Client: Which surface does my nanobody cover on its target, a HIT domain-containing protein from Pseudomonadota?

Target: MPDAFDLDARLASDSHFVADGPLSQLRLIDDTRFPWLVLVPRLAGASEWLDLPGDAQRLLLAEINQAGRLLRASGRCDKINIGALGNIVRQLHVHVVARVEGDSAWPGPVWGWGSMQRFGNEARDARLAELREKLSWERT

Starting nanobody: EVQLVESGGGQVETGGSLRLSCQASGSISSILAMAWFRQRPGKEREFVATIFTESGVTTYGSSVKGRFTISRDNAKSTVYLQMNSLKPEDTAVYYCYAVLLDSESWGQGTQVTVSS

Consultant: It covers the target's loop around Pro22, nearby Arg42 and a helix bearing Asp55, Arg58 and Leu59, and reaches the C-terminal tail. Structures and outcomes here are all computed predictions, not measurements. Numbering is sequential along each chain, with no antibody scheme. Every trial mutates the template, meaning the best binder so far.

Client: The first trial combines Leu32Phe, Thr59Gly, Tyr97Leu and Leu101Asp. On the target, Leu32 meets Arg58, Thr59 hydrogen-bonds to Arg42's backbone, Tyr97 rests on Pro22, and Leu101 grazes Arg58 and Ala62. Stronger binder or weaker?

Consultant: Weaker, as predicted. Phe32 adds target Leu59 and Leu97 keeps Pro22, but Gly59 loses the hydrogen bond and Asp101 only brushes Arg58. Stripping the side chain from position 59 may hurt, though no mutation is isolated.

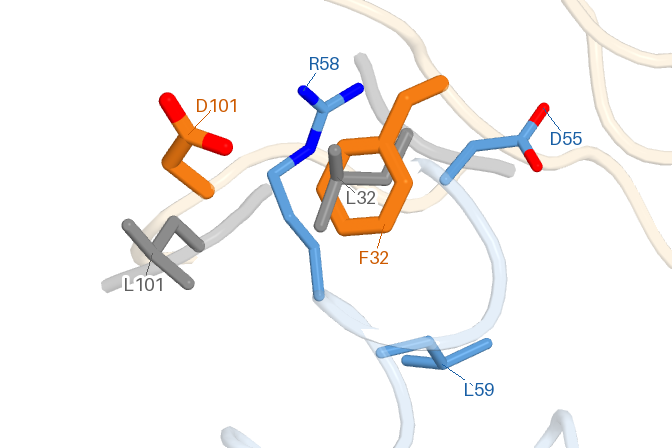
Leu32Phe and Leu101Asp near target Asp55, Arg58 and Leu59, with old side chains gray, new ones orange and target residues blue. Only one of the repeated predictions is pictured each time, with dashes for its possible hydrogen bonds; the text goes by what most predictions agree on, which may be fewer bonds.

Client: Thr50, in CDR2, sits against target Pro22 and hydrogen-bonds to its backbone. How does Thr50Ser compare with the template?

Consultant: It outperforms it in the predictions and becomes the template. Ser50 keeps both interactions. Binder Thr59 shifts its backbone-directed hydrogen bond from target Arg42 to Pro22, Ala33 reaches target Leu59, and Tyr97 bonds to target Gln66. Dropping a methyl probably lets the surfaces settle differently.

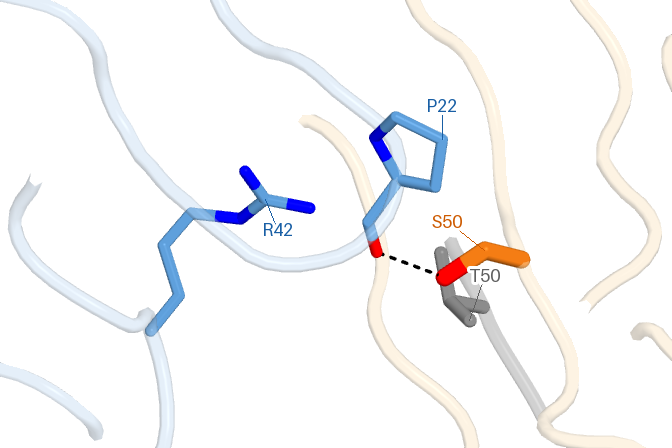
Thr50Ser beside target Pro22 and Arg42.

Client: Take Ser50Ile, Ser55Arg, Thr59Asn and Glu104Ile. The old residues hydrogen-bond to the target: Ser50 to Pro22, Ser55 to Asp55, Thr59 to Pro22 and Arg42, and Glu104 to Gln66 and Ser136. Is this predicted to bind better?

Consultant: No, far worse, and no reliable binding arrangement emerges. Isoleucine side chains cannot hydrogen-bond, which may contribute, but the blame cannot be divided.

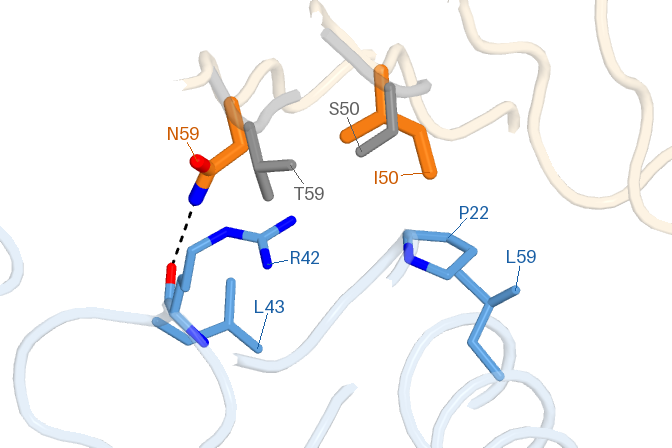
Thr59Asn and Ser50Ile with target Pro22, Arg42, Leu43 and Leu59.

Client: Leu32 now lies against target Arg58 and Leu59, Thr53 grazes target Asp55, and Ser55 and Glu104 bond as before. Any penalty from Leu32Tyr, Thr53Glu, Ser55Gly and Glu104Arg together?

Consultant: Yes, a large predicted one, with the binder's placement uncertain. Removing the hydroxyl at 55 and reversing the charge at 104 are plausible causes.

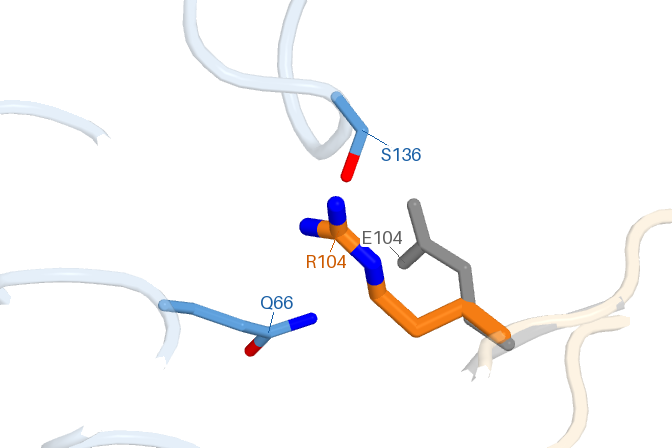
Glu104Arg with target Gln66 and Ser136, the variant laid onto the earlier design's pose.

Client: Leu101, in CDR3, contacts Leu61 and Ala62 on the target helix. Is it correct that Leu101Glu outperforms the template?

Consultant: No, it is predicted to underperform badly. Glu101 forms a salt bridge with target Arg58 but leaves the nonpolar patch, and binder Ala33, Phe37 and Phe47 each lose some packing. In this template, the bridge apparently fails to repay those losses.

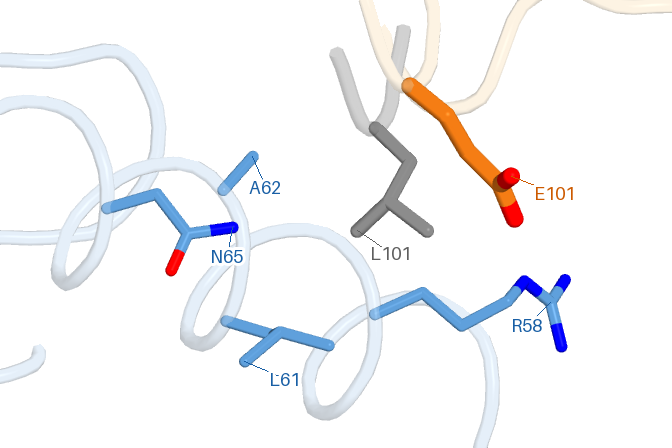
Leu101Glu near target Arg58, Leu61, Ala62 and Asn65.

Client: Val99, also in CDR3, touches target Leu59. How does Val99Ile change affinity?

Consultant: The prediction lowers it sharply. Ile99 adds target Pro22 and Ala62, while binder Phe47 loses Pro22. The extra carbon may crowd a snug space, so more contact need not mean a better fit.

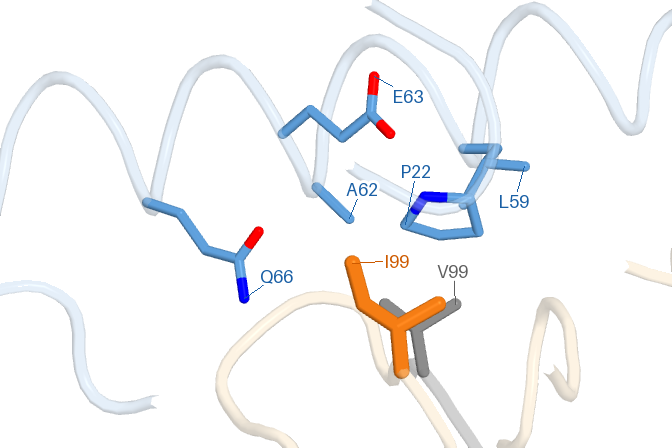
Val99Ile among target Pro22, Leu59, Ala62, Glu63 and Gln66.

Client: Glu54, in CDR2, salt-bridges to target Arg58 and lies against Asp55, bonding to it through the backbone. Is Glu54Leu stronger or weaker?

Consultant: Much weaker, in the prediction. Leu54 preserves the Asp55 interactions but cannot pair with arginine's positive charge, so the lost salt bridge is the likely cause.

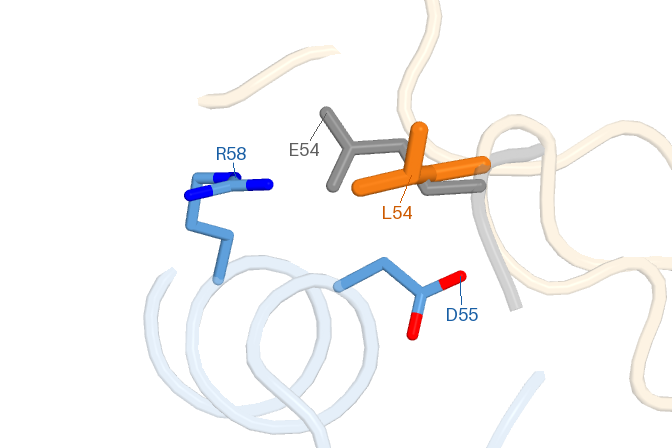
Glu54Leu beside target Asp55 and Arg58.

Client: How does the combination of Leu32Glu, Ser55Val, Val99Tyr and Leu101Ile compare? All four positions face the target helix: Leu32 at Arg58 and Leu59, Ser55 at Asp55, Val99 at Leu59, and Leu101 at Leu61 and Ala62.

Consultant: Its predicted binding falls far short, and the complex is too uncertain to read. Tyrosine at 99 may worsen the crowding suspected with isoleucine, and Val55 lacks a hydroxyl, but neither is tested alone.

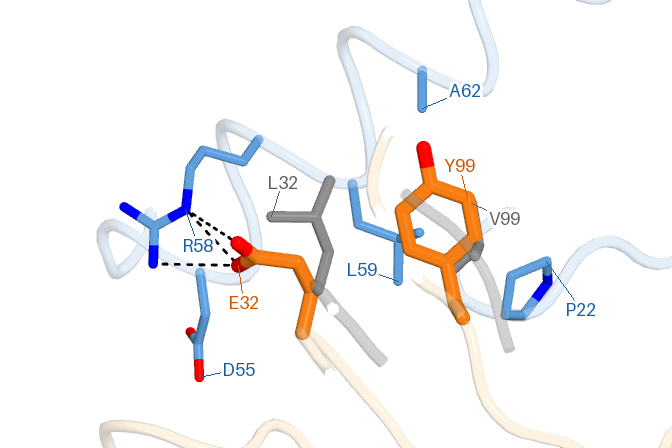
Leu32Glu and Val99Tyr with target Pro22, Asp55, Arg58, Leu59 and Ala62.

Client: Phe52 nestles among target Leu23, Asp55, Ala56 and Leu59. Tyr97 meets Pro22 and Gln66, Val99 meets Leu59, and Glu104 bonds to Gln66 and Ser136. Do Phe52Asp, Tyr97Trp, Val99Gln and Glu104Asn together make a better binder?

Consultant: No, they are predicted far worse, with no dependable docking. Among several suspects, Asp52 would put a negative charge on a largely nonpolar patch beside target Asp55.

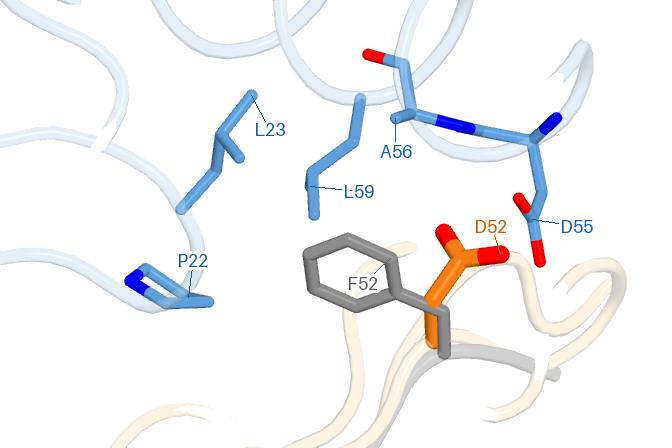
Phe52Asp with target Pro22, Leu23, Asp55, Ala56 and Leu59, the variant laid onto the earlier design's pose.

Client: Back to Leu101, against target Leu61 and Ala62. Any penalty from Leu101Met?

Consultant: Yes, a predicted penalty, though smaller than glutamate's. Met101 keeps both partners and adds target Arg58, while binder Val99 gains Pro22. These contacts don't explain the decline.

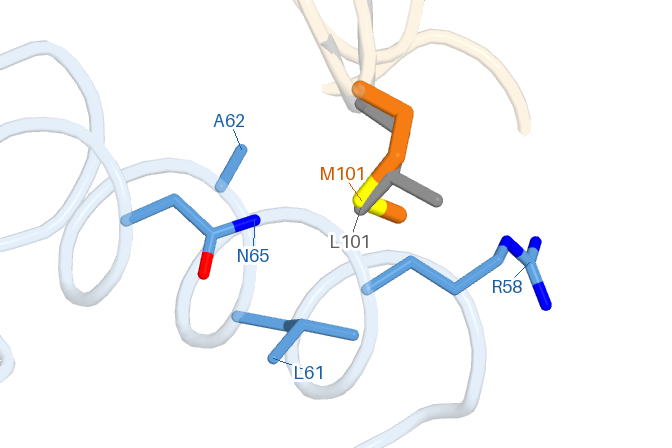
Leu101Met near target Arg58, Leu61, Ala62 and Asn65.

Client: Consider Ser50Trp, Glu54Val, Val99Asp and Leu100Val. On the target, Ser50 bonds to Pro22, Glu54 pairs with Arg58, Val99 touches Leu59, and Leu100 skims Ala62. Does this outperform the template?

Consultant: No, it is expected to underperform heavily, and its position on the target is unresolved. Val54 cannot form the salt bridge, Trp50 is bulky, and Asp99 brings charge to a greasy spot; any could contribute.

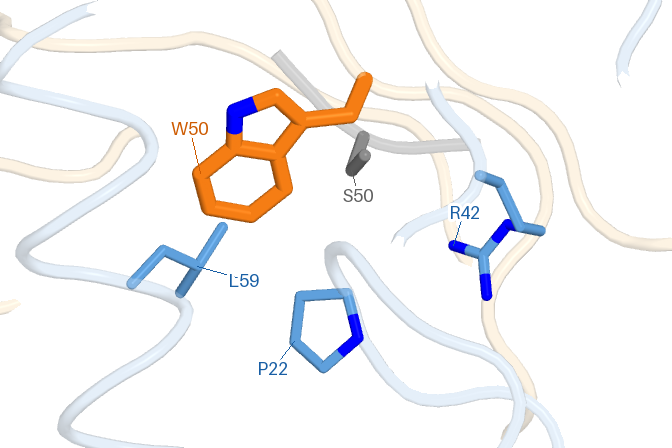
Ser50Trp with target Pro22, Arg42 and Leu59.

Client: CDR3's Glu104 hydrogen-bonds to target Gln66 and Ser136. How does Glu104Asn alone change affinity?

Consultant: It probably lowers it greatly, going by the prediction. Asn104 loses those bonds and merely brushes target Trp137 and Glu138, while binder Tyr97 lets go of Gln66. The shorter, neutral side chain seems unable to hold the helix and tail.

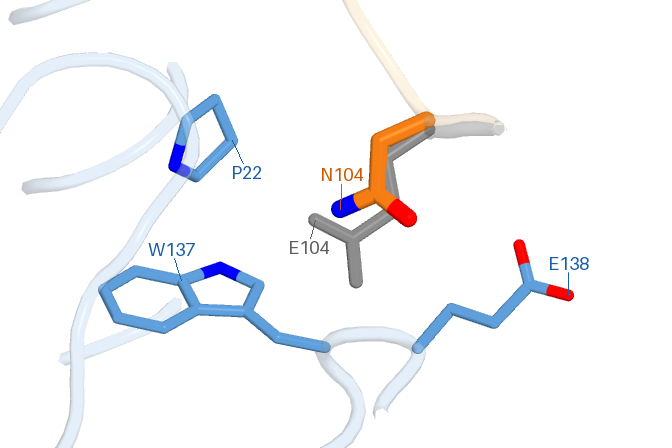
Glu104Asn with target Pro22, Trp137 and Glu138, the old binder laid onto the new pose.

Client: Now Phe52Leu, Val57Ile, Leu100His and Leu101Glu. On the target, Phe52 contacts Leu23, Asp55, Ala56 and Leu59, Val57 grazes Leu43, Leu100 grazes Ala62, and Leu101 meets Leu61 and Ala62. Stronger or weaker?

Consultant: Predicted stronger, so all four enter the template. Leu52 releases target Leu23 but keeps the helix, Ile57 gains target Pro53, and His100 and Glu101 touch only lightly. Framework Glu44 and Arg45 engage the target's tail at Glu138 and Ser136. Glu101 was costly alone, so its companions probably offset it or change its surroundings.

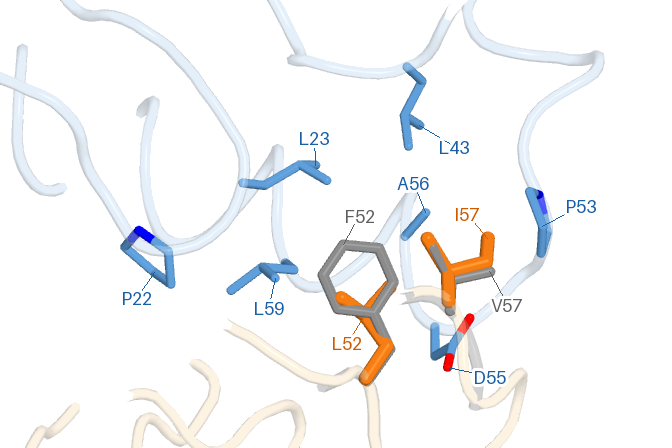
Phe52Leu and Val57Ile with target Pro22, Leu23, Leu43, Pro53, Asp55, Ala56 and Leu59.

Client: How does the set Ala33Val, Ser50Met, Leu52Tyr and Glu104Thr compare? Ala33 skims target Leu59, Ser50 bonds to Pro22, Leu52 lies on the helix, and Glu104 bonds to Gln66 and Ser136.

Consultant: It falls far below the template in the predictions, without a trustworthy placement. Three side chains grow and Glu104 shortens, so crowding and lost hydrogen bonds are both possible.

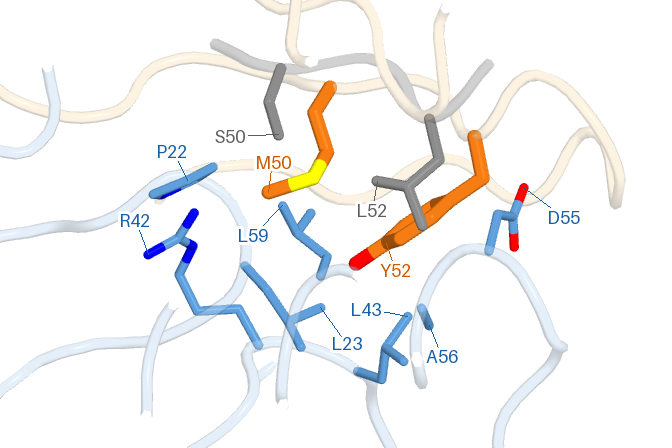
Leu52Tyr and Ser50Met with target Pro22, Leu23, Arg42, Leu43, Asp55, Ala56 and Leu59.

Client: Leu52 touches target Asp55, Ala56 and Leu59. Is Leu52Asn predicted to bind better?

Consultant: No, worse. Asn52 retains only Asp55. It resembles leucine in size, but its polar amide probably suits Ala56 and Leu59 poorly.

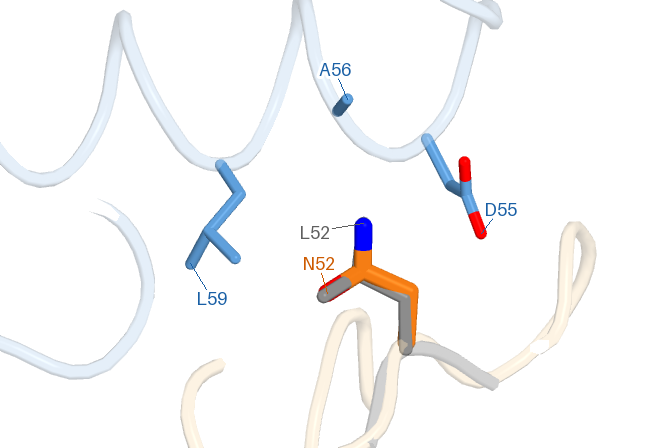
Leu52Asn beside target Asp55, Ala56 and Leu59.

Client: From those same helix contacts, any penalty for going back with Leu52Phe?

Consultant: Yes, a large predicted one. Phe52 regains target Leu23 and binder Glu101 salt-bridges to Arg58, but binder Glu44 and Arg45 lose their contacts with Glu138 and Ser136. The ring may tilt the framework away from the tail. This isolates leucine's advantage in the current template.

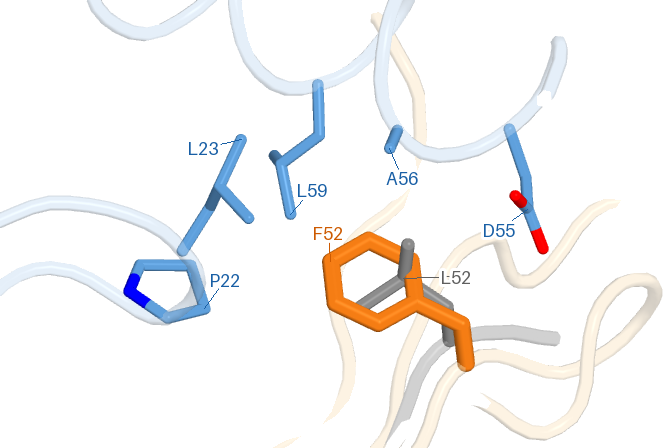
Leu52Phe with target Pro22, Leu23, Asp55, Ala56 and Leu59.

Client: Gly56, in CDR2, only grazes target Asp55. Does Gly56Thr outperform the template?

Consultant: No, predicted performance is on par, and the template keeps glycine. Thr56 makes no lasting target contact, so it probably has little to add or disturb.

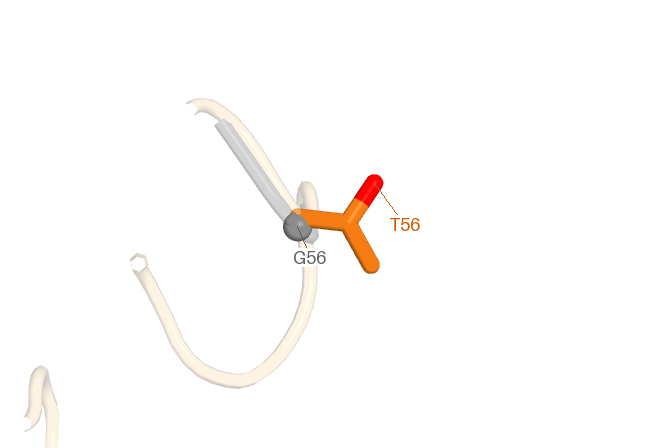
Gly56Thr, with no target residue close enough to be drawn.

Client: Which design is best overall, and what does this target want?

Consultant: The one carrying Thr50Ser, Phe52Leu, Val57Ile, Leu100His and Leu101Glu. It is predicted to bind far better than the start, with a confidently modelled interface.

Final nanobody: EVQLVESGGGQVETGGSLRLSCQASGSISSILAMAWFRQRPGKEREFVASILTESGITTYGSSVKGRFTISRDNAKSTVYLQMNSLKPEDTAVYYCYAVHEDSESWGQGTQVTVSS

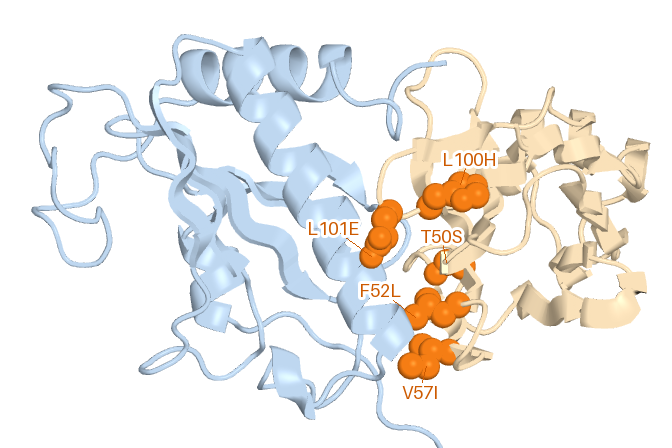
The whole final complex, with the target pale blue, the binder pale orange and side chains that differ from the start as orange spheres.

Consultant: Around target Pro22, the predictions favor a small hydroxyl side chain at binder position 50, flanked by Phe47, Tyr97 and a compact valine at 99. Along the target helix, they favor nonpolar leucine at 52 against Ala56 and Leu59, and glutamate at 54 to pair with Arg58. Binder Ser55 bonds to target Asp55 and Ile57 covers Pro53, though neither is tested alone. Glutamate at 104 is favored for linking target Gln66 and Ser136, while framework Phe37, Arg45 and Trp106 hold the tail.

The predictions argue against extra bulk at 99, an amide or phenyl ring replacing Leu52, and giving up Glu54 or Glu104. Position 101 appears to depend on its neighbors, and a new contact or salt bridge is no guarantee of gain when packing elsewhere is lost.